# Antibody variants against an NlpC/P60 domain-containing protein

The target is an NlpC/P60 domain-containing protein from a Planctomycetales bacterium.

Target sequence: MDCVKETIETRYCRLNGPPGFGDLVLFCEPHGEVFHSAIYIADNVVFTKNGSTMLRPWMFMRLPEMADFYPRTRPIEVRFYRRY

Starting antibody Fv, with heavy and light chains each numbered sequentially: VH: QVQLTESGPGLVAPSQSLSITCTVSGFSLTSYEVHWVRQPPGKGLEWLVVIYGNGATRYNSALKSRLSISKDNSKSQVFLKMNSLQTDDTAMYYCARGNTLQYWGQGTTLTVSS VL: DIELTQSPATLSVTPGDSVSLSCRASQSVTFLLHWYQQKSHESPRLLIKYYNILESGIPSRFSGSGSGTDFTLSINSVETEDFGMYFCQQSFQSPYTFGGGTKLEIK

In silico complex, binder last:
């Protein structure tokens, strides 16, 4: 998590528009930790390793499914980044 | 059987404070966020505030100086307070649950009038 | 704040017509755009979440499309029960604003 955040801050530009192939997708708190990351593929499909204790495989997921998967016990934001 | 029910004073004088309550059933306030949304008569919807399961909050910045939200998890109640009421705060006030606002209460009318 | 502009403000149609309602965002909201229906004297009801996913129990004549900044709610063959207000909302960035609404009314 700390290494991923440092890399993002130095190697990536945050997108204000829609993501494209290879862009980084983050699920995070507004001013807090990143708790999930994925690689954007196409059509709101991403490739990710689910950090859930129930699911550990690399998998393709749809972004709406990921958004509904995480309980809203806390604020959650979806951010997109592209490598320089 | 998720239910949300708003209750409030109905009529309040200008410059006074609003306190309205959302009573929920069928779910735990520690697991789901609750939003407040208002609708002035004949007008559209305005999002006000959310309180999350862990107690974190996000406010509509235009109203943040006058709004506060709190809850009592054990009583299944969410409280909205608004200070310095004006006539343009007259609206139907709704509470709703979920990140896509899947469940809504029936609303409670607030009229701010002398 | 992200503004959502809905057009037209009013849409007058005959039952059986097919219609499209527009929601345009002042900046990209990605897939985080939702549609609600509000009938007279009722609370809003979720129709479509994440711009194109139909909520459980909503008739298949409703559909959503678009991306980023431009979104469309389509109703194929309007029924009499469909008349009322339609609102879009974004959940990308706080404050989670609503559009001004489109009134769907009988011609």
């Amino acid at each position: 998590m700390d290494c991923v955040k440092e890399t993002i801050e130095t190697r990536y530009c945050r997108l204000n528009g829609p993501p494209g192939f290879g862009d980084l997708v983050l699920f995070c708190e507004p001013h807090g930790e990143v708790f999930h990351s994925a690689i954007y593929i196409a059509d709101n499909v991403v490739f990710t390793k689910n950090g859930s204790t129930m699911l550990r495989p690399w998998m393709f997921m749809r972004l709406p499914e990921m958004a509904d998967f995480y309980p809203r016990t806390r604020p959650i934001e979806v951010r997109f980044y592209r490598r320089y | 059987q998720v239910q949300l029910t708003e209750s409030g004073p109905g009529l309040v004088a200008p410059s006074q404070s609003l306190s309205i309550t959302c009573t929920v059933s069928g779910f735990s306030l520690t697991s789901y966020e609750v939003h407040w949304v208002r609708q002035p008569p004949g007008k559209g919807l305005e999002w006000l505030v959310v309180i999350y399961g862990n107690g974190a909050t996000r406010y509509n910045s235009a109203l943040k100086s006058r709004l506060s939200i709190s809850k009592d998890n054990s009583k299944s109640q969410v409280f909205l307070k608004m200070n310095s009421l004006q006539t343009d705060d007259t609206a139907m006030y709704y509470c709703a649950r979920g990140n896509t606002l899947q469940y809504w209460g029936q609303g409670t009318t607030l009229t701010v009038s002398s | 704040d992200i503004e959502l502009t809905q057009s037209p403000a009013t849409l007058s149609v005959t039952p059986g017509d097919s219609v499209s309602l527009s929601c345009r965002a002042s900046q990209s909201v990605t897939f985080l755009l939702h549609w609600y229906q509000q009938k007279s004297h009722e609370s809003p009801r979720l129709l479509i979440k994440y711009y194109n996913i139909l909520e459980s129990g909503i008739p298949s004549r409703f559909s959503g499309s678009g991306s980023g900044t431009d979104f469309t709610l389509s109703i194929n063959s309007v029924e009499t029960e469909d008349f009322g207000m339609y609102f879009c909302q974004q959940s990308f960035q706080s404050p989670y604003t609503f559009g001004g609404g489109t009134k769907l009314e009988i011609k």

All structures here, and all verdicts on whether a change helps binding, come from computation rather than measurement.

## Light F31I

Light F31, in CDR-L1, rests on L63, P64 and A67 of a target helix. Replacing it with isoleucine is predicted to diminish binding sharply. The mutant yields no reliable model of the complex, but a short, branched side chain plausibly cannot cover this nonpolar patch as a flat ring does. The starting Fv remains the working design.

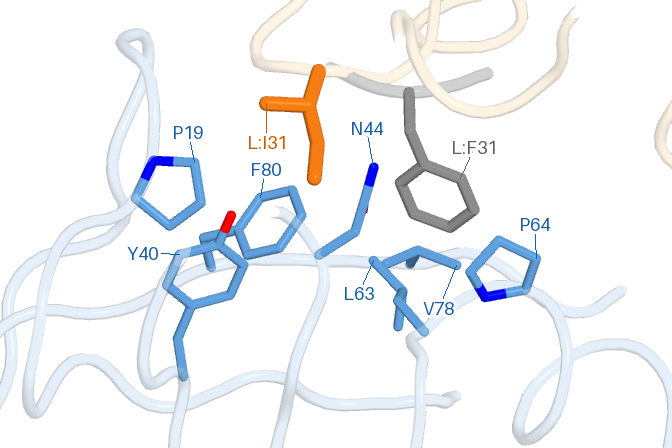
Light F31I near target L63, P64, V78 and F80, with the old side chain gray, the new one orange and target residues blue. Dashes in these pictures mark polar contacts in a single prediction; the description keeps to bonds found in a majority of the models.

## Heavy A56Y and light Y50P

Heavy A56, in CDR-H2, touches target P75. Light Y50, in CDR-L2, lies against target P64, A67 and D68 and hydrogen-bonds to D68. Together the changes are predicted to diminish binding greatly, and neither is kept. No dependable pose emerges. Proline removes both ring and hydroxyl, while tyrosine may crowd the space alanine occupied, so either could be responsible.

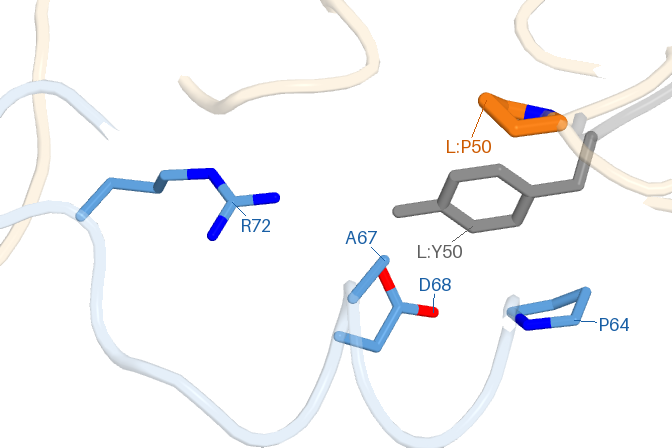
Light Y50P, laid onto the earlier design's pose, with target P64, A67, D68 and R72.

## Heavy T100N

Heavy T100, in CDR-H3, has no steady contact with the target. Asparagine leaves predicted binding essentially unchanged and is not adopted. It only grazes target D68, so this exchange of small polar residues probably matters little.

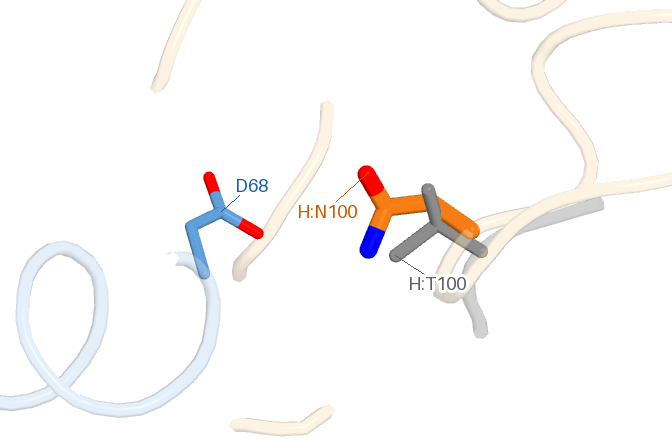
Heavy T100N beside target D68.

## Light F92L

Light F92, in CDR-L3, brushes the target strand residues V78 and F80. The leucine mutant is predicted to preserve binding, and the working design stays as it is. Leucine still brushes target V78, suggesting that the ring contributes little here.

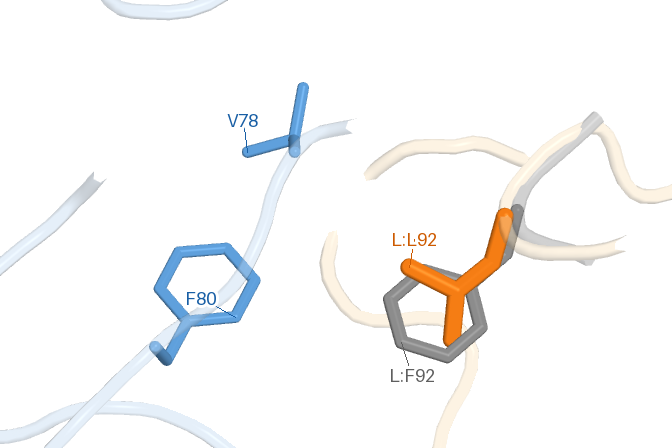
Light F92L with target V78 and F80.

## Heavy R58V and light F92L

This mutant pairs the same light F92L change with valine at heavy R58, a CDR-H2 residue that contacts target P30 and forms a salt bridge with target E77. The pair is predicted to boost binding, and both changes enter the working design.

Heavy V58 makes no steady target contact, light L92 skims target V78 and F80, and heavy Y32 now packs against target R72. Because light F92L alone was neutral, heavy R58V is the likelier cause, although the contacts do not clearly explain the gain. An exposed salt bridge can be worth less than it looks, since pairing charges costs hydration and side-chain freedom.

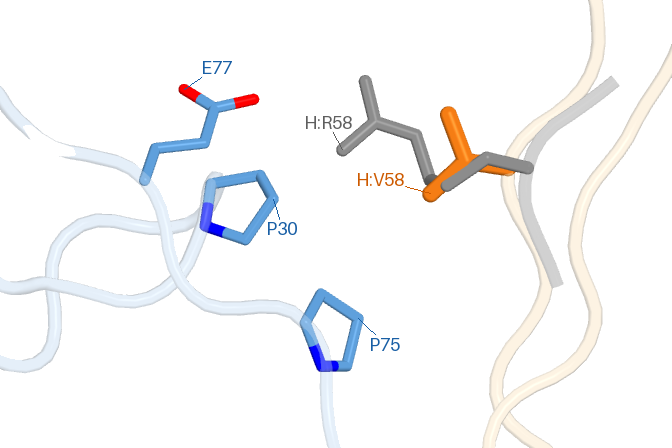
Heavy R58V with target P30, P75 and E77.

## Heavy Y32F and heavy N99L

Heavy Y32, in CDR-H1, and heavy N99, in CDR-H3, both lean on target R72, and N99 also hydrogen-bonds to the backbone of target A67. Making both less polar is predicted to diminish binding, so the mutant is dropped. Heavy F32 scarcely reaches target R72, while heavy L99 keeps that contact but cannot form the side-chain hydrogen bond. Either loss could account for the decline.

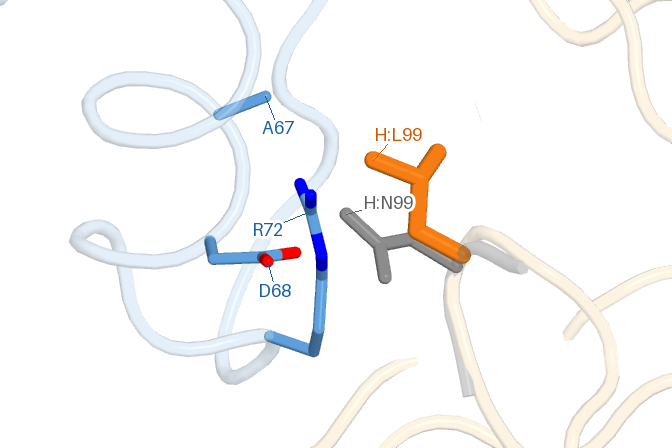
Heavy N99L with target A67, D68 and R72.

## Light Q93N

Light Q93, in CDR-L3, makes no lasting target contact. Shortening it to asparagine has no appreciable effect on predicted binding, and glutamine stays. The new residue makes only glancing contact with target R14, E77 and R79, apparently too little to matter.

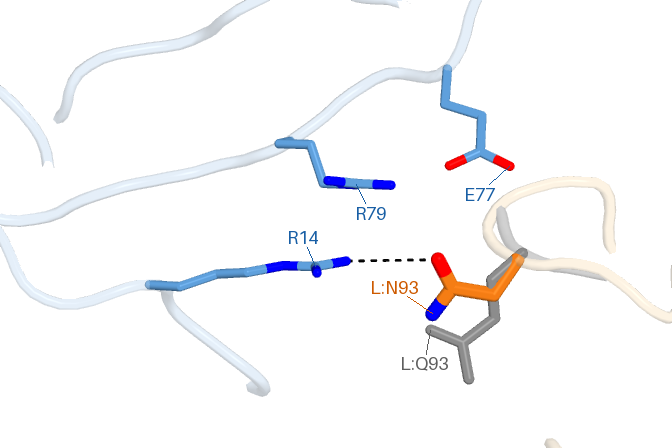
Light Q93N near target R14, E77 and R79.

## Light K49S

Light K49, a framework residue, forms a salt bridge with D68 on the target helix. With serine here, predicted binding diminishes steeply, and lysine is retained. The mutant cannot be placed on the target with confidence. Serine has neither the charge nor the reach of lysine, which suggests that this salt bridge, unlike that of heavy R58, helps anchor the complex.

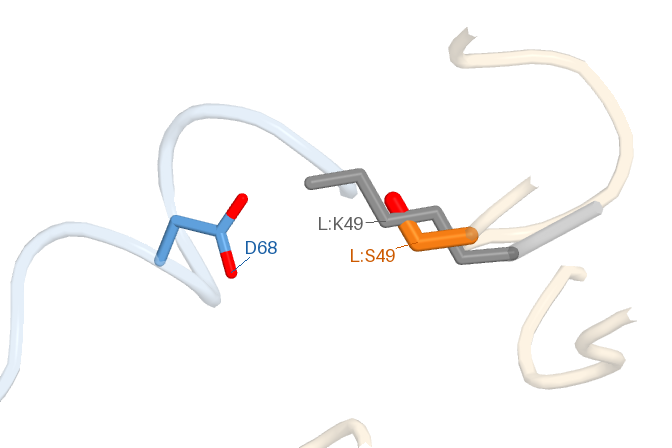
Light K49S with target D68.

## Light F31I alongside heavy V58 and light L92

In the current working design, light F31 contacts target N44 as well as L63, P64 and A67. Isoleucine is again predicted to diminish binding severely and is set aside.

This time a pose is available, in which light I31 touches target L63 and F80 but not N44, P64 or A67. Light Y50 loses target A67 and its hydrogen bond to D68, and heavy Y32 loses target R72. New contacts, including hydrogen bonds from heavy S31 and light S28 to the target backbone, do not appear to compensate. The ring may help seat its neighbors on the helix.

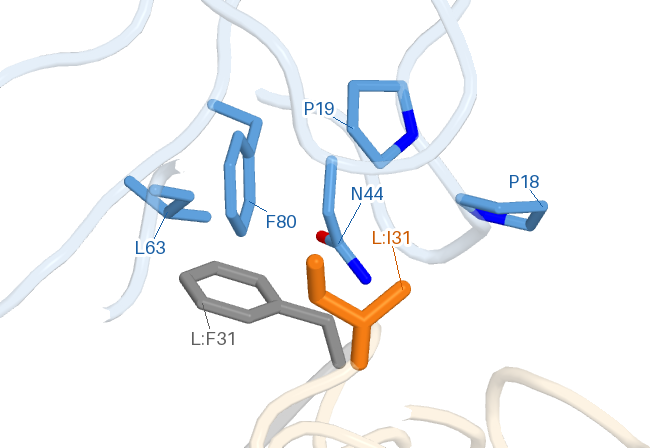
Light F31I, with the old binder laid onto the new pose, near target P19, N44, L63 and F80.

## Heavy E33A

Heavy E33, in CDR-H1, packs against target R72 and shares a backbone-to-backbone hydrogen bond with it. Trimming it to alanine is predicted to diminish binding, so glutamate stays. The backbone bond survives, but the packing disappears, as does the salt bridge between light K49 and target D68, despite added contacts from heavy Y52 and N99. A long, acidic side chain probably suits the target arginine better than a methyl group does.

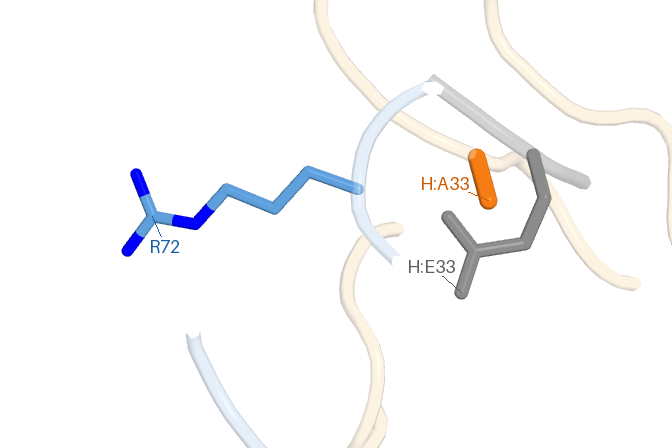
Heavy E33A beside target R72.

## Heavy Y52H and heavy N99R

Heavy Y52, in CDR-H2, lies on the target loop residues R74 and P75, while heavy N99 contacts target R72 and the backbone of A67. The double mutant is predicted to diminish binding markedly and is discarded.

Histidine keeps the tyrosine's partners. Arginine hydrogen-bonds to the backbone of target A67 and Y70 and touches I76, but leaves R72. Heavy E33 and G53 also lose contacts with target R72, and light Y50 loses its hydrogen bond to target D68. A bulky cation may disturb the target arginine, though the histidine could share the blame.

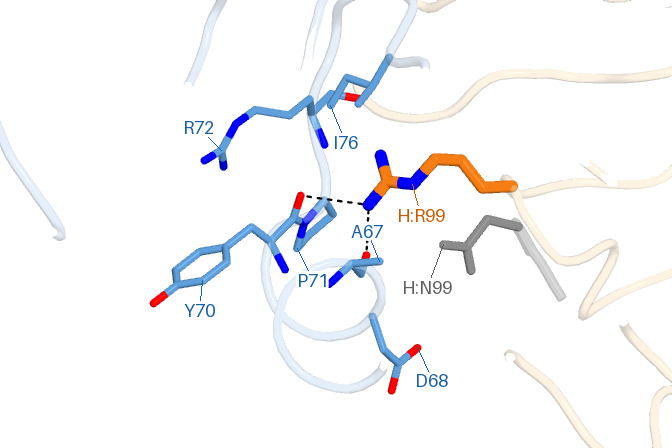
Heavy N99R with target A67, Y70, R72 and I76.

## Light T30F

Light T30, in CDR-L1, touches target P19 and F80. Phenylalanine here is predicted to boost binding and joins the working design. Its ring keeps both contacts and extends to L15 and N16 of the target loop, while neighboring light F31 gains contact with target F80. The larger side chain probably buries nonpolar surface that threonine leaves exposed.

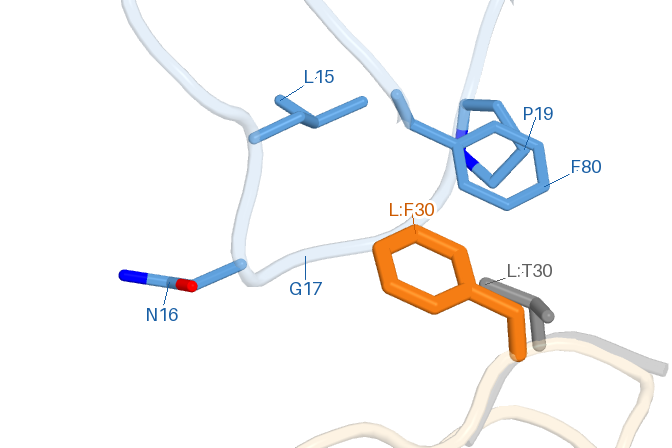
Light T30F with target L15, N16, P19 and F80.

## Heavy G98D and heavy T100N

Neither of these CDR-H3 residues steadily touches the target. Changing both is predicted to diminish binding substantially, and neither change is carried forward. The new side chains also lack steady contacts, yet heavy G53 loses its backbone bond to target R72, light F30 loses target L15, and light L32 loses target V78. Heavy T100N was neutral in the starting design, so suspicion falls on G98D, which may distort a loop that needs glycine's small size or flexibility.

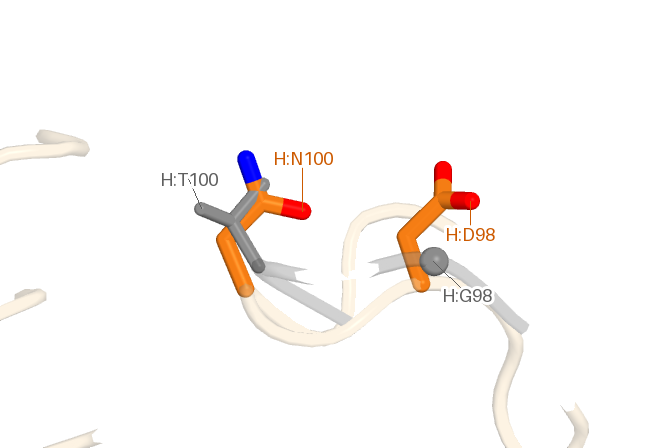
Heavy G98D and T100N, with no target residue close enough to be drawn.

## Heavy Y52H and light S94A

Heavy Y52 covers target R74 and P75, and light S94, in CDR-L3, just reaches target E77. Predicted binding diminishes greatly in this mutant, leaving the working design unaltered. Histidine retains both partners and alanine has no steady contact, so the contacts do little to explain the drop. Heavy Y52H now appears in two poor mutants, hinting that the larger ring matters, but it has not been tested alone.

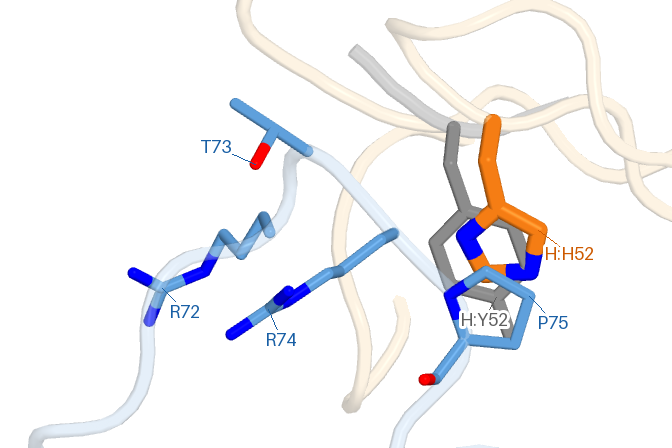
Heavy Y52H with target R72, T73, R74 and P75.

## Light S94F

Here light S94, with its marginal contact to target E77, becomes phenylalanine. The change is predicted to preserve binding and is not taken up. The ring likewise only grazes target E77, presumably finding no nonpolar patch to cover.

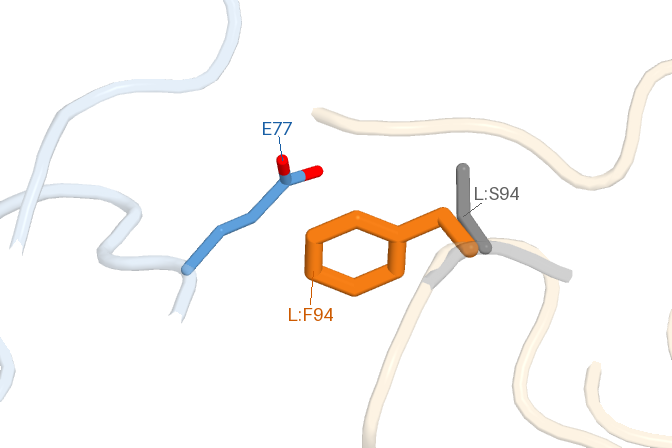
Light S94F near target E77.

## Light S28T and light F31H

In CDR-L1, light S28 brushes target N16, while light F31 spans target N44, L63, P64, A67 and F80. These changes are predicted to diminish binding sharply, and both are rejected. No trustworthy pose results. Histidine's smaller, polar ring may suit this largely nonpolar site poorly, although its effect cannot be separated from the threonine's.

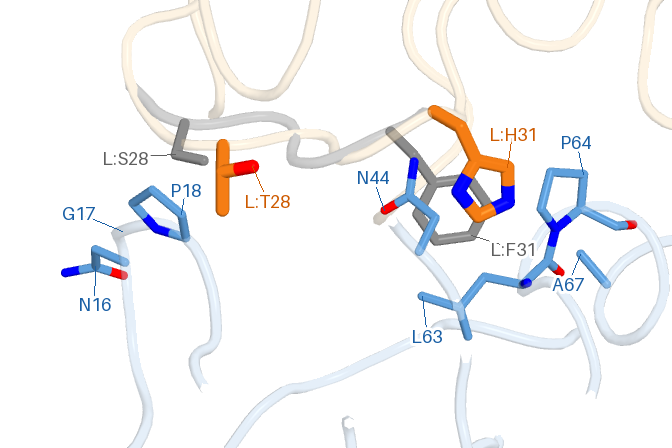
Light F31H and S28T with target N16, N44, L63, P64 and A67.

## Heavy N99Y and light F30L

Heavy N99 now hydrogen-bonds to target D68 and the backbone of A67 and packs against R72. Light F30 covers target L15, N16, P19 and F80. The mutant is predicted to diminish binding drastically and is not kept. Its placement on the target is uncertain. Tyrosine may be too large for the asparagine's polar niche, leucine may cover less than the ring, or both.

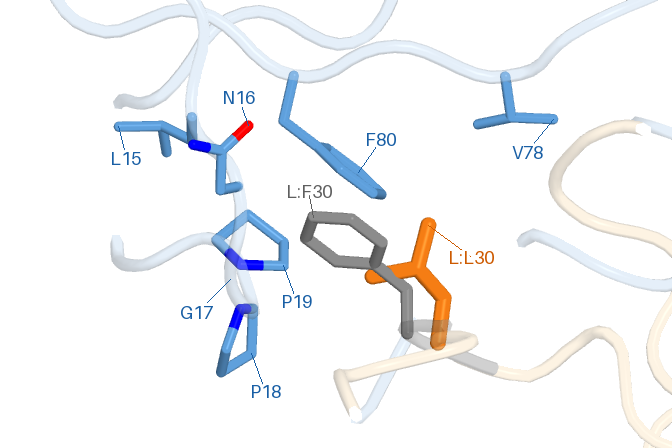
Light F30L with target L15, N16, P19 and F80.

## Light F31Y

This change adds a hydroxyl to the light F31 ring, which sits among target N44, L63, P64, A67 and F80. Even this small addition is predicted to diminish binding severely, so phenylalanine stays. Without a convincing pose the cause is uncertain, but the hydroxyl may clash or be buried without a partner. Taken with isoleucine and histidine, the result suggests a site selective for both shape and nonpolar character.

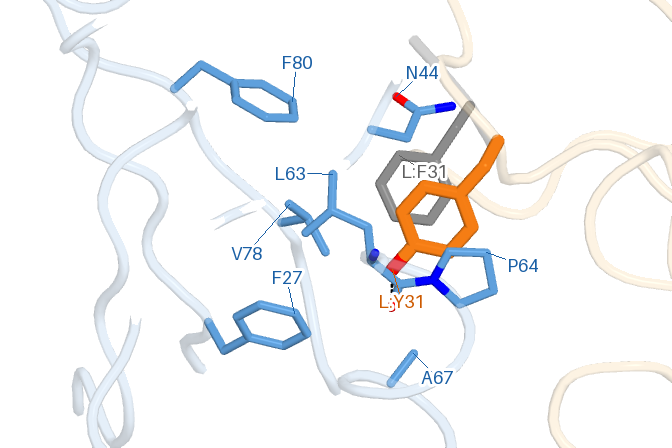
Light F31Y with target N44, L63, P64, A67 and F80.

## What this target wants from a binder

The best design carries heavy R58V, light F92L and light T30F. It is predicted to bind far better than the starting Fv, and its modelled interface is moderately confident.

Final sequence: VH: QVQLTESGPGLVAPSQSLSITCTVSGFSLTSYEVHWVRQPPGKGLEWLVVIYGNGATVYNSALKSRLSISKDNSKSQVFLKMNSLQTDDTAMYYCARGNTLQYWGQGTTLTVSS VL: DIELTQSPATLSVTPGDSVSLSCRASQSVFFLLHWYQQKSHESPRLLIKYYNILESGIPSRFSGSGSGTDFTLSINSVETEDFGMYFCQQSLQSPYTFGGGTKLEIK

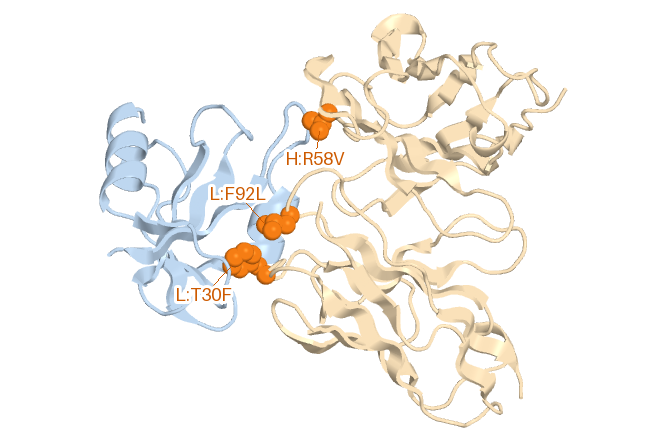
The whole final complex, with the target pale blue, the binder pale orange and side chains that differ from the start as orange spheres.

The predictions favor phenylalanines at light 30 and 31, the first covering target L15, P19 and F80 and the second the helix face at L63, P64 and A67. Light L32 and I53 extend this nonpolar contact to target V78 and P64. At target D68, the favored arrangement is a long cation, light K49, with hydrogen bonds from light Y50 and heavy N99.

Along the target loop from R72 to P75, the predictions favor keeping acidic heavy E33 and the backbone hydrogen bonds of heavy G53 and N54. More tentatively, since their replacements were tested only in pairs, they favor tyrosine at heavy 52, alanine at 56, glycine at 98 and a compact polar residue at 99. Valine appears preferable to arginine at heavy 58, and in the final model light Y96 hydrogen-bonds to target E77.

Light 92 to 94 and heavy 100 tolerate the single changes tried, without predicted gain. The changes to avoid are those that reshape or add polarity to light F31, remove the charge of light K49 or heavy E33, or, probably, add bulk at heavy 98 and 99.